# Substitutions in a Minibinder Against a Protein Kinase Regulatory Subunit

A loop arginine offered the starting design both a packing surface and a backbone hydrogen bond. It belonged to the target, a cAMP-dependent protein kinase regulatory subunit from Rhizobiaceae.

Target sequence: MLLRDEVQLLRNIPYFKHVDPCKLKLLAFASQRATYKPGDILFRQGDGGDSAYVILSGKVDLLSGPPTGEVRIGEADSKSIIGEMSLLCHGPRRMTARAATEVETLRIAKDCLGKVMADSPRMSMEFSRALAERLRAMTTELDTVRLGQLSLVD

Starting binder sequence: SMNLDIEFRLLRRGDRDPGNLPAIFAQVKRHAQRAKREVARDLEASRRSGRHPGVYRRLFIQLYA

Backbone model:
Amino acid sequence: MLLRDEVQLLRNIPYFKHVDPCKLKLLAFASQRATYKPGDILFRQGDGGDSAYVILSGKVDLLSGPPTGEVRIGEADSKSIIGEMSLLCHGPRRMTARAATEVETLRIAKDCLGKVMADSPRMSMEFSRALAERLRAMTTELDTVRLGQLSLVD
Amino acid sequence: SMNLDIEFRLLRRGDRDPGNLPAIFAQVKRHAQRAKREVARDLEASRRSGRHPGVYRRLFIQLYA
Repeated sequence: MLLRDEVQLLRNIPYFKHVDPCKLKLLAFASQRATYKPGDILFRQGDGGDSAYVILSGKVDLLSGPPTGEVRIGEADSKSIIGEMSLLCHGPRRMTARAATEVETLRIAKDCLGKVMADSPRMSMEFSRALAERLRAMTTELDTVRLGQLSLVD
Repeated sequence: SMNLDIEFRLLRRGDRDPGNLPAIFAQVKRHAQRAKREVARDLEASRRSGRHPGVYRRLFIQLYA
């Protein structure tokens, strides 16, 4: 996949929508590219999270549960990112990501993003703003569900 | 809910005073960690009660993948 196509995919991600294209080129250039065969593991439940994966092509299954009975709880395909909270917060992965098809990824390491943002106060601000907006949306969604649950109980 | 409206005002101020960006970023990180714990707790409680709303599953994936 061409670098300009990778930058275009990055701009579709809410965290990078307003980031200077030159900074996105630098981030994409410094990030790791990897290809996975069907059945390959991108990361396992329990792994320390230190990176996000932009899906450039293919489909990824997300699995959760005990080792003897994993359940597929979701999927990710091209135009999406998985594990973006690992760019901000340290913590173990709570699910396994497994390639469902042949998959190409751009793996963005937390340290790599940190280095690119250190030279760009504007990029740091835009990333922080997008994160705050997504957290507010998540909180609103959670409050709506909690209120609906109370109504059902009543 | 989280007090994110105040953080939006601080982030707008940070456009004009980048010296505050590290403190603002650290505060947003703490809120993200809190949100992660709250969603995980609610999803586990929902599983134990036999209720699994799709929104908890989606939020869990977004926060813990």

That arginine, target R94, met the last of the 65-residue binder's three helices. All structures and outcomes here came from computation rather than assay. Each mutant was made from, and compared with, the current lead, initially the starting binder.

## 1. A65→E

Following A65→E, the complex showed greatly impaired predicted binding. The terminal alanine had packed against target M95 and hydrogen-bonded through its backbone to target R93. The mutant could not be placed reliably, but a charged side chain may have suited this partly nonpolar site poorly.

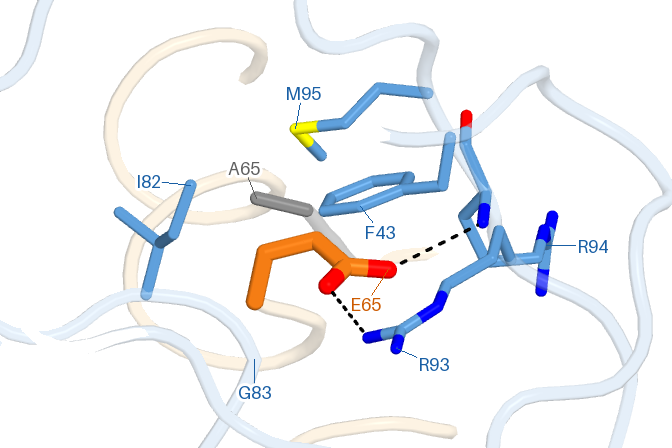
A65→E, with the old side chain gray, the new one orange, and target residues including R93, R94 and M95 blue. Each close-up shows one of several predicted models, with close polar atoms joined by dashes; the discussion ignores those that don't recur across predictions.

## 2. I61→Y

With I61→Y, affinity was expected to decrease sharply. The isoleucine, in helix 3, had nestled against target L62, I73 and M95. No dependable arrangement emerged for tyrosine, whose ring was perhaps too large for this hydrophobic patch.

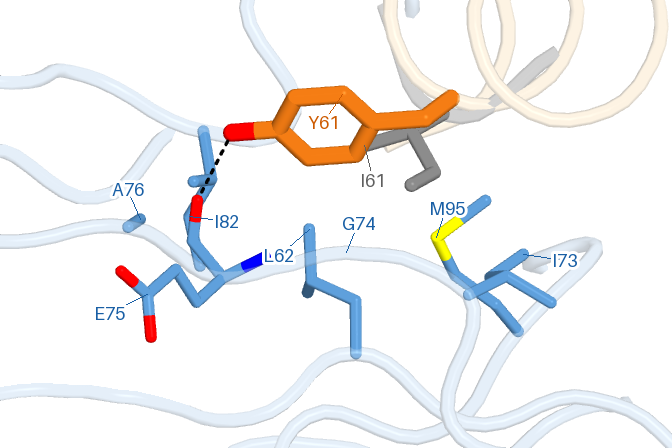
I61→Y beside target L62, I73 and M95.

## 3. I61→P

After I61→P, the binder showed a large loss in predicted affinity, and its placement was uncertain. Proline lacks an amide hydrogen and probably disturbed helix 3, besides giving up isoleucine's packing.

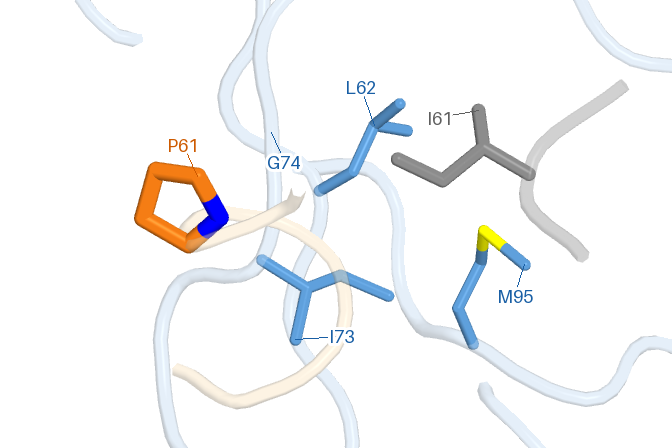
I61→P laid onto the earlier design's pose, near target L62, I73 and M95.

## 4. V55→Y

The V55→Y mutant was predicted to bind more weakly than the current lead. Valine had rested against E141 and V145 on a target helix. An aromatic ring may have crowded that contact, although the model was too uncertain to show this.

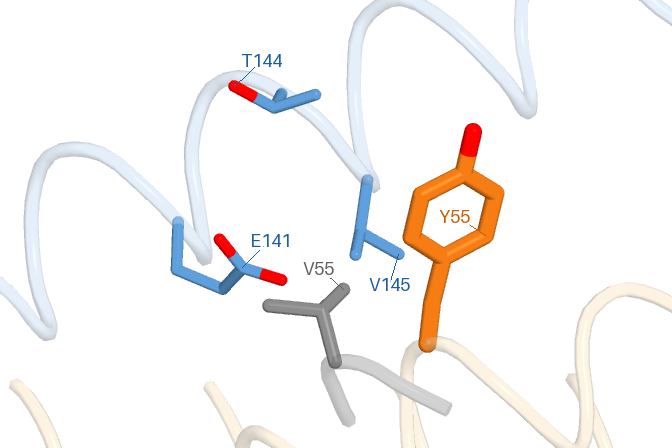
V55→Y beside target E141, T144 and V145.

## 5. A32→I

Following A32→I, modelled binding improved greatly. From helix 2, alanine had reached only target L135; isoleucine also met target M85, L88 and C89. The larger hydrophobic side chain apparently filled unused space, and the mutant became the current lead.

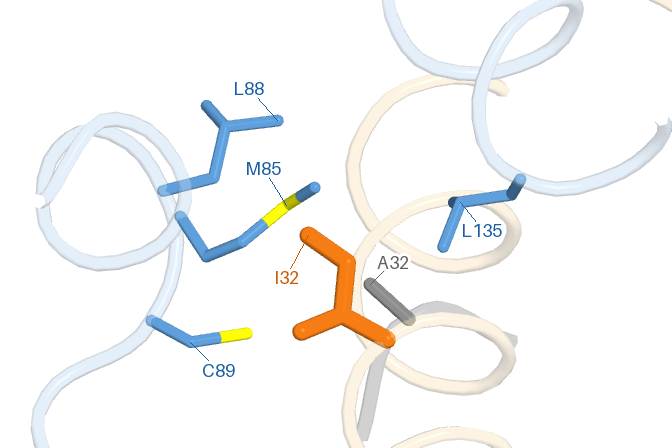
A32→I among target M85, L88, C89 and L135.

## 6. I61→G and L63→M

With I61→G and L63→M, affinity was expected to fall steeply, and no trustworthy complex was obtained. Glycine removed the side chain facing target I73 and tends to destabilize helices. It was a plausible cause, but its effect could not be separated from the methionine's.

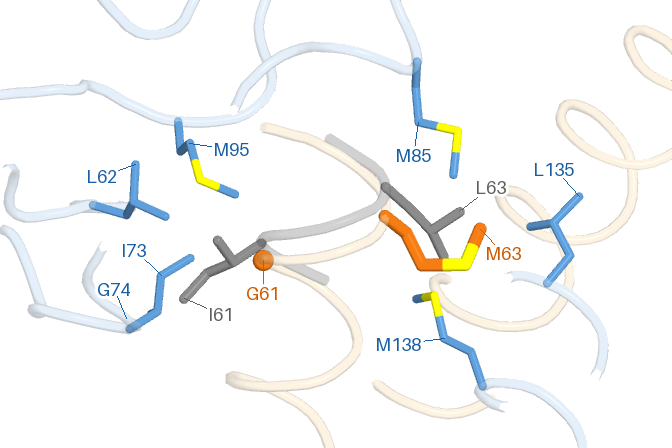
I61→G and L63→M near target I73, M85, M95 and M138.

## 7. L21→W

After L21→W, the binder lost predicted affinity. Leucine, in helix 2, had contacted target P121, S124 and M125, whereas tryptophan lay against target M125, S128 and R129. Binder F25 and V28 also lost contacts, suggesting that the bulky ring disturbed neighbouring packing.

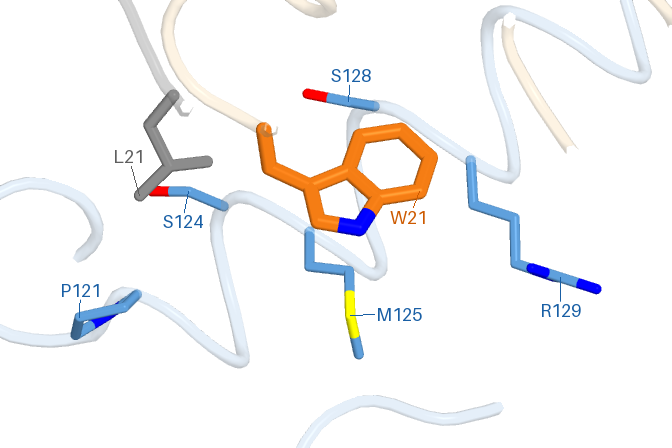
L21→W beside target P121, S124, M125, S128 and R129.

## 8. S46→L

The S46→L mutant was a far stronger binder in the prediction. Serine had made no consistent target contact, while leucine packed against target L142, probably extending the hydrophobic face of helix 2. The binder also shifted, so the gain may not have been purely local. This mutant, which retained I32, became the current lead.

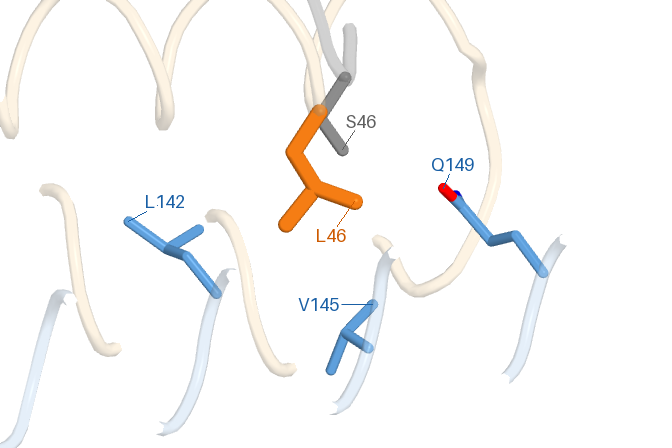
S46→L, with the old binder laid onto the new pose, near target L142, V145 and Q149.

## 9. Y64→H

Following Y64→H, computed binding was essentially unchanged. Histidine kept both the packing and the backbone hydrogen bond with target R94, suggesting that neither required tyrosine. The substitution was not carried forward.

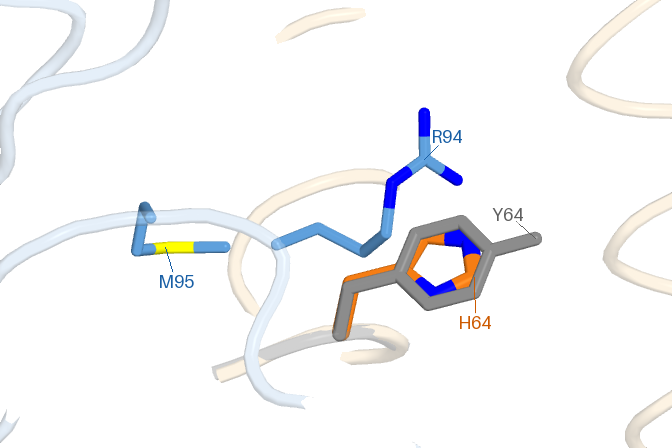
Y64→H beside target R94 and M95.

## 10. F8→M and Y64→W

With F8→M and Y64→W, affinity was expected to decrease. In helix 1, phenylalanine had covered target A132, E133 and R136, of which methionine retained only E133. Tryptophan preserved the contacts with target R94. Reduced packing at position 8 was the likelier explanation, though neither substitution was tested alone.

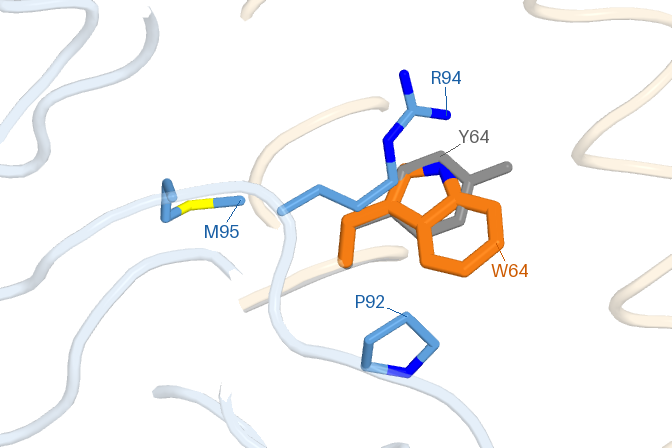
Y64→W beside target P92, R94 and M95.

## 11. F60→Y and I61→V

After F60→Y and I61→V, predicted affinity roughly matched the current lead, which was retained. Tyrosine preserved the ring's packing and added a hydrogen bond to the backbone of target R94. Valine kept target I73 but lost L62 and M95. The effects may have cancelled, or both may have been small.

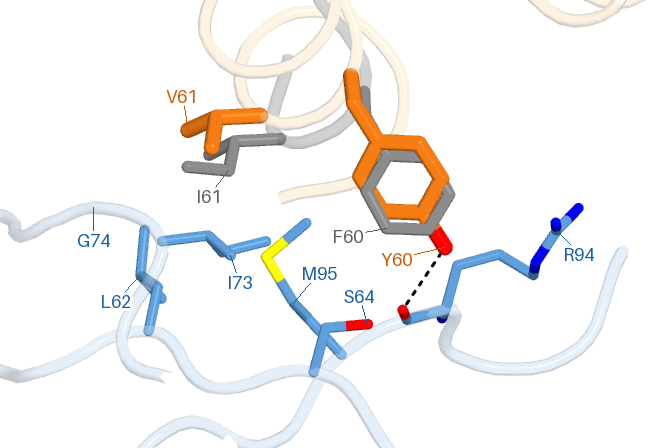
F60→Y and I61→V near target L62, I73, R94 and M95.

## 12. F25→E

The F25→E mutant was modelled as a weaker binder. Phenylalanine had packed from helix 2 against target L88, M117 and S124; glutamate instead hydrogen-bonded to S124. That bond probably could not repay the lost nonpolar contact. The salt bridge between binder D15 and target R129 also disappeared.

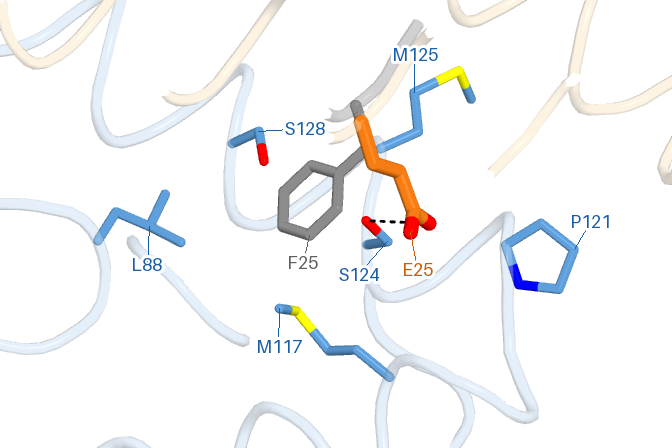
F25→E beside target L88, M117 and S124.

## 13. L10→V

Following L10→V, the complex showed impaired predicted binding. Leucine had only grazed target M125, and valine made no persistent contact, so the local contacts explained little. Valine's lower helix propensity may have unsettled helix 1.

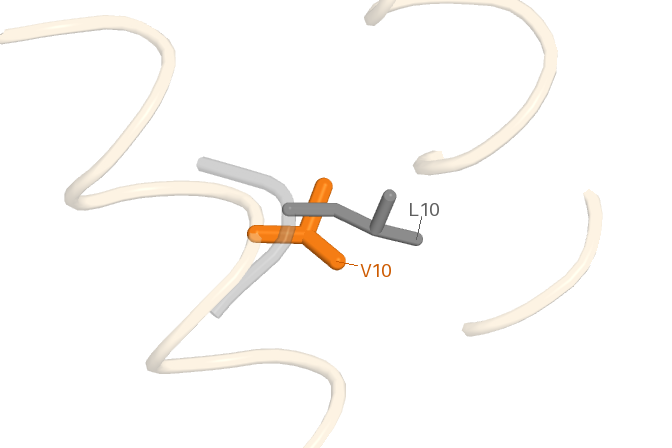
L10→V, with no target residue close enough to be drawn.

## 14. L4→W

With L4→W, affinity was expected to decline. Both side chains lay against target A132, L135 and R136, so the added bulk reached no new partner. Binder F8 lost its contact with target A132, possibly because tryptophan crowded it.

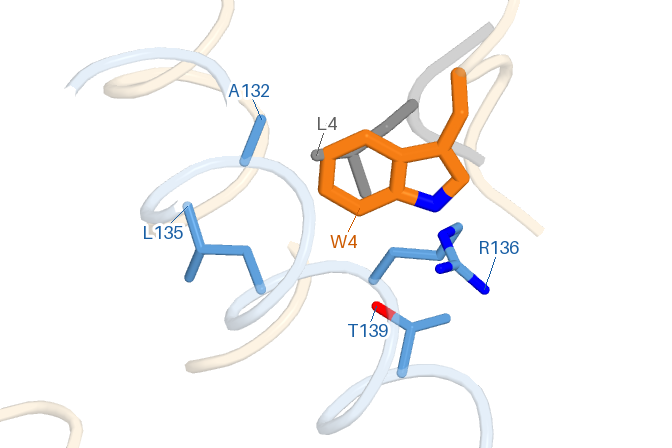
L4→W beside target A132, L135 and R136.

## 15. F25→Y

After F25→Y, computed affinity stayed about level with the current lead. Tyrosine retained target L88 and S124 and exchanged M117 for M125. Keeping the aromatic ring apparently sufficed, but the substitution was not adopted.

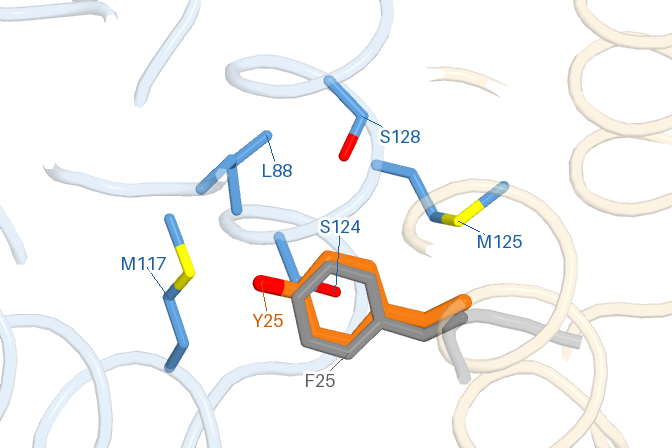
F25→Y beside target L88, M117, S124 and M125.

## 16. F25→S and A65→V

The mutant combining F25→S and A65→V was predicted to be a weaker binder. Serine hydrogen-bonded to target S124 and touched M125, but gave up L88 and M117. Valine packed against target L62, I82 and M95, with a backbone hydrogen bond to G83. Loss of the ring would fit the F25→E result, although the pairing left the cause unresolved.

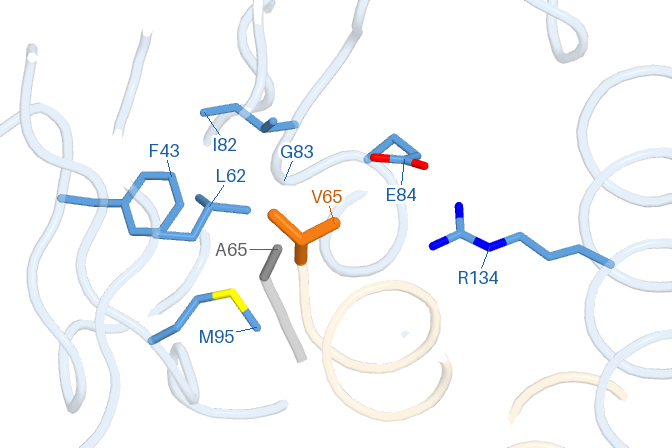
A65→V near target L62, I82, G83 and M95.

## 17. R57→V

Following R57→V, modelled binding weakened. Arginine had lain against target I73, which valine scarcely reached. The long aliphatic portion of arginine probably supplied useful packing, despite the residue's charge.

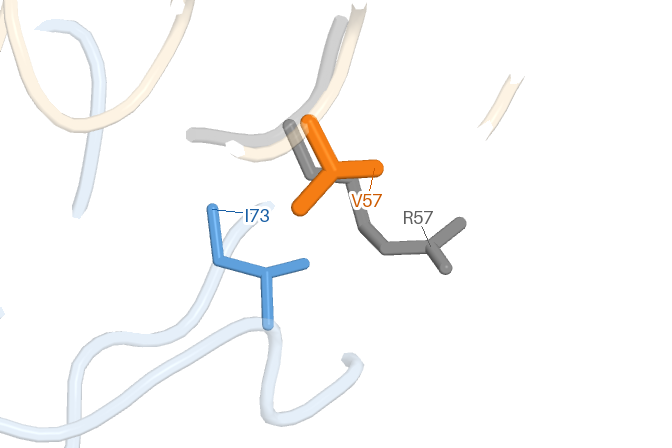
R57→V beside target I73.

## 18. E7→I and Y64→Q

With E7→I and Y64→Q, affinity was expected to increase. Glutamate had lacked a stable target contact, and isoleucine only brushed target A132. Glutamine still packed against target R94 but lost the backbone hydrogen bond, while binder A65 gained one with target G83. Binder I32 and L63 gained contacts with target L131 and M138, respectively. These adjustments may have helped, but neither substitution could be credited alone. Both were carried forward.

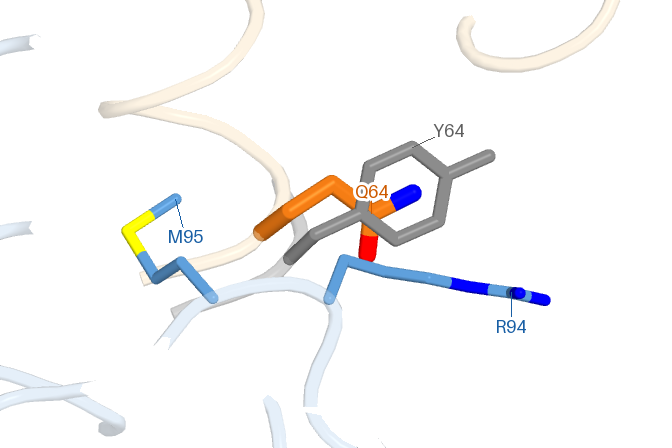
Y64→Q beside target R94 and M95.

## The final design and the target's preferences

The last mutant was the best overall. It carried E7→I, A32→I, S46→L and Y64→Q, and was predicted to bind far more strongly than the starting design.

Final binder sequence: SMNLDIIFRLLRRGDRDPGNLPAIFAQVKRHIQRAKREVARDLEALRRSGRHPGVYRRLFIQLQA

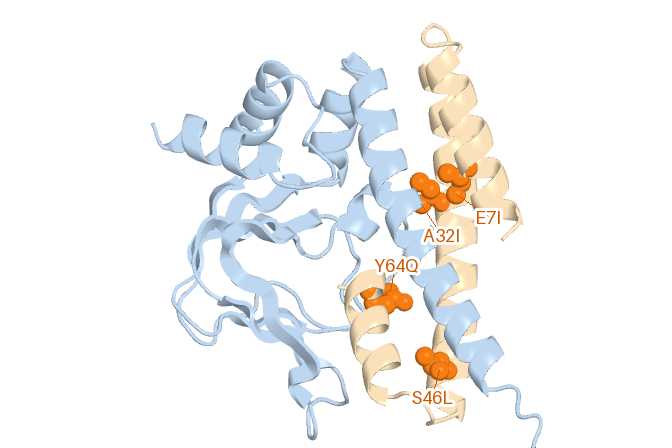
The final complex, with the target pale blue, the binder pale orange, and side chains that differ from the start as orange spheres.

The predictions chiefly favored substantial aliphatic side chains on binder helix 2: isoleucine at 32, finally against target S128 and L131, and leucine at 46, against target L142. On the same helix they preferred leucine to tryptophan at 21, and phenylalanine or tyrosine at 25, facing target L88. In helix 1 they supported keeping L4, F8 and L10.

In helix 3, the predictions favored compact V55, long R57, an aromatic ring at 60 and a branched aliphatic residue at 61, the last three meeting target I73. Binder position 64 tolerated different side chains against target R94. Binder D15, D42 and R58 formed salt bridges with target R129, R146 and E141, respectively, although their importance was not tested.

The predictions argued against extra aromatic bulk at binder positions 4, 21, 55 and 61, proline and probably glycine at 61, and glutamate at 25 or 65. Added hydrophobic size was most clearly favored where a small residue had left nonpolar target surface within reach.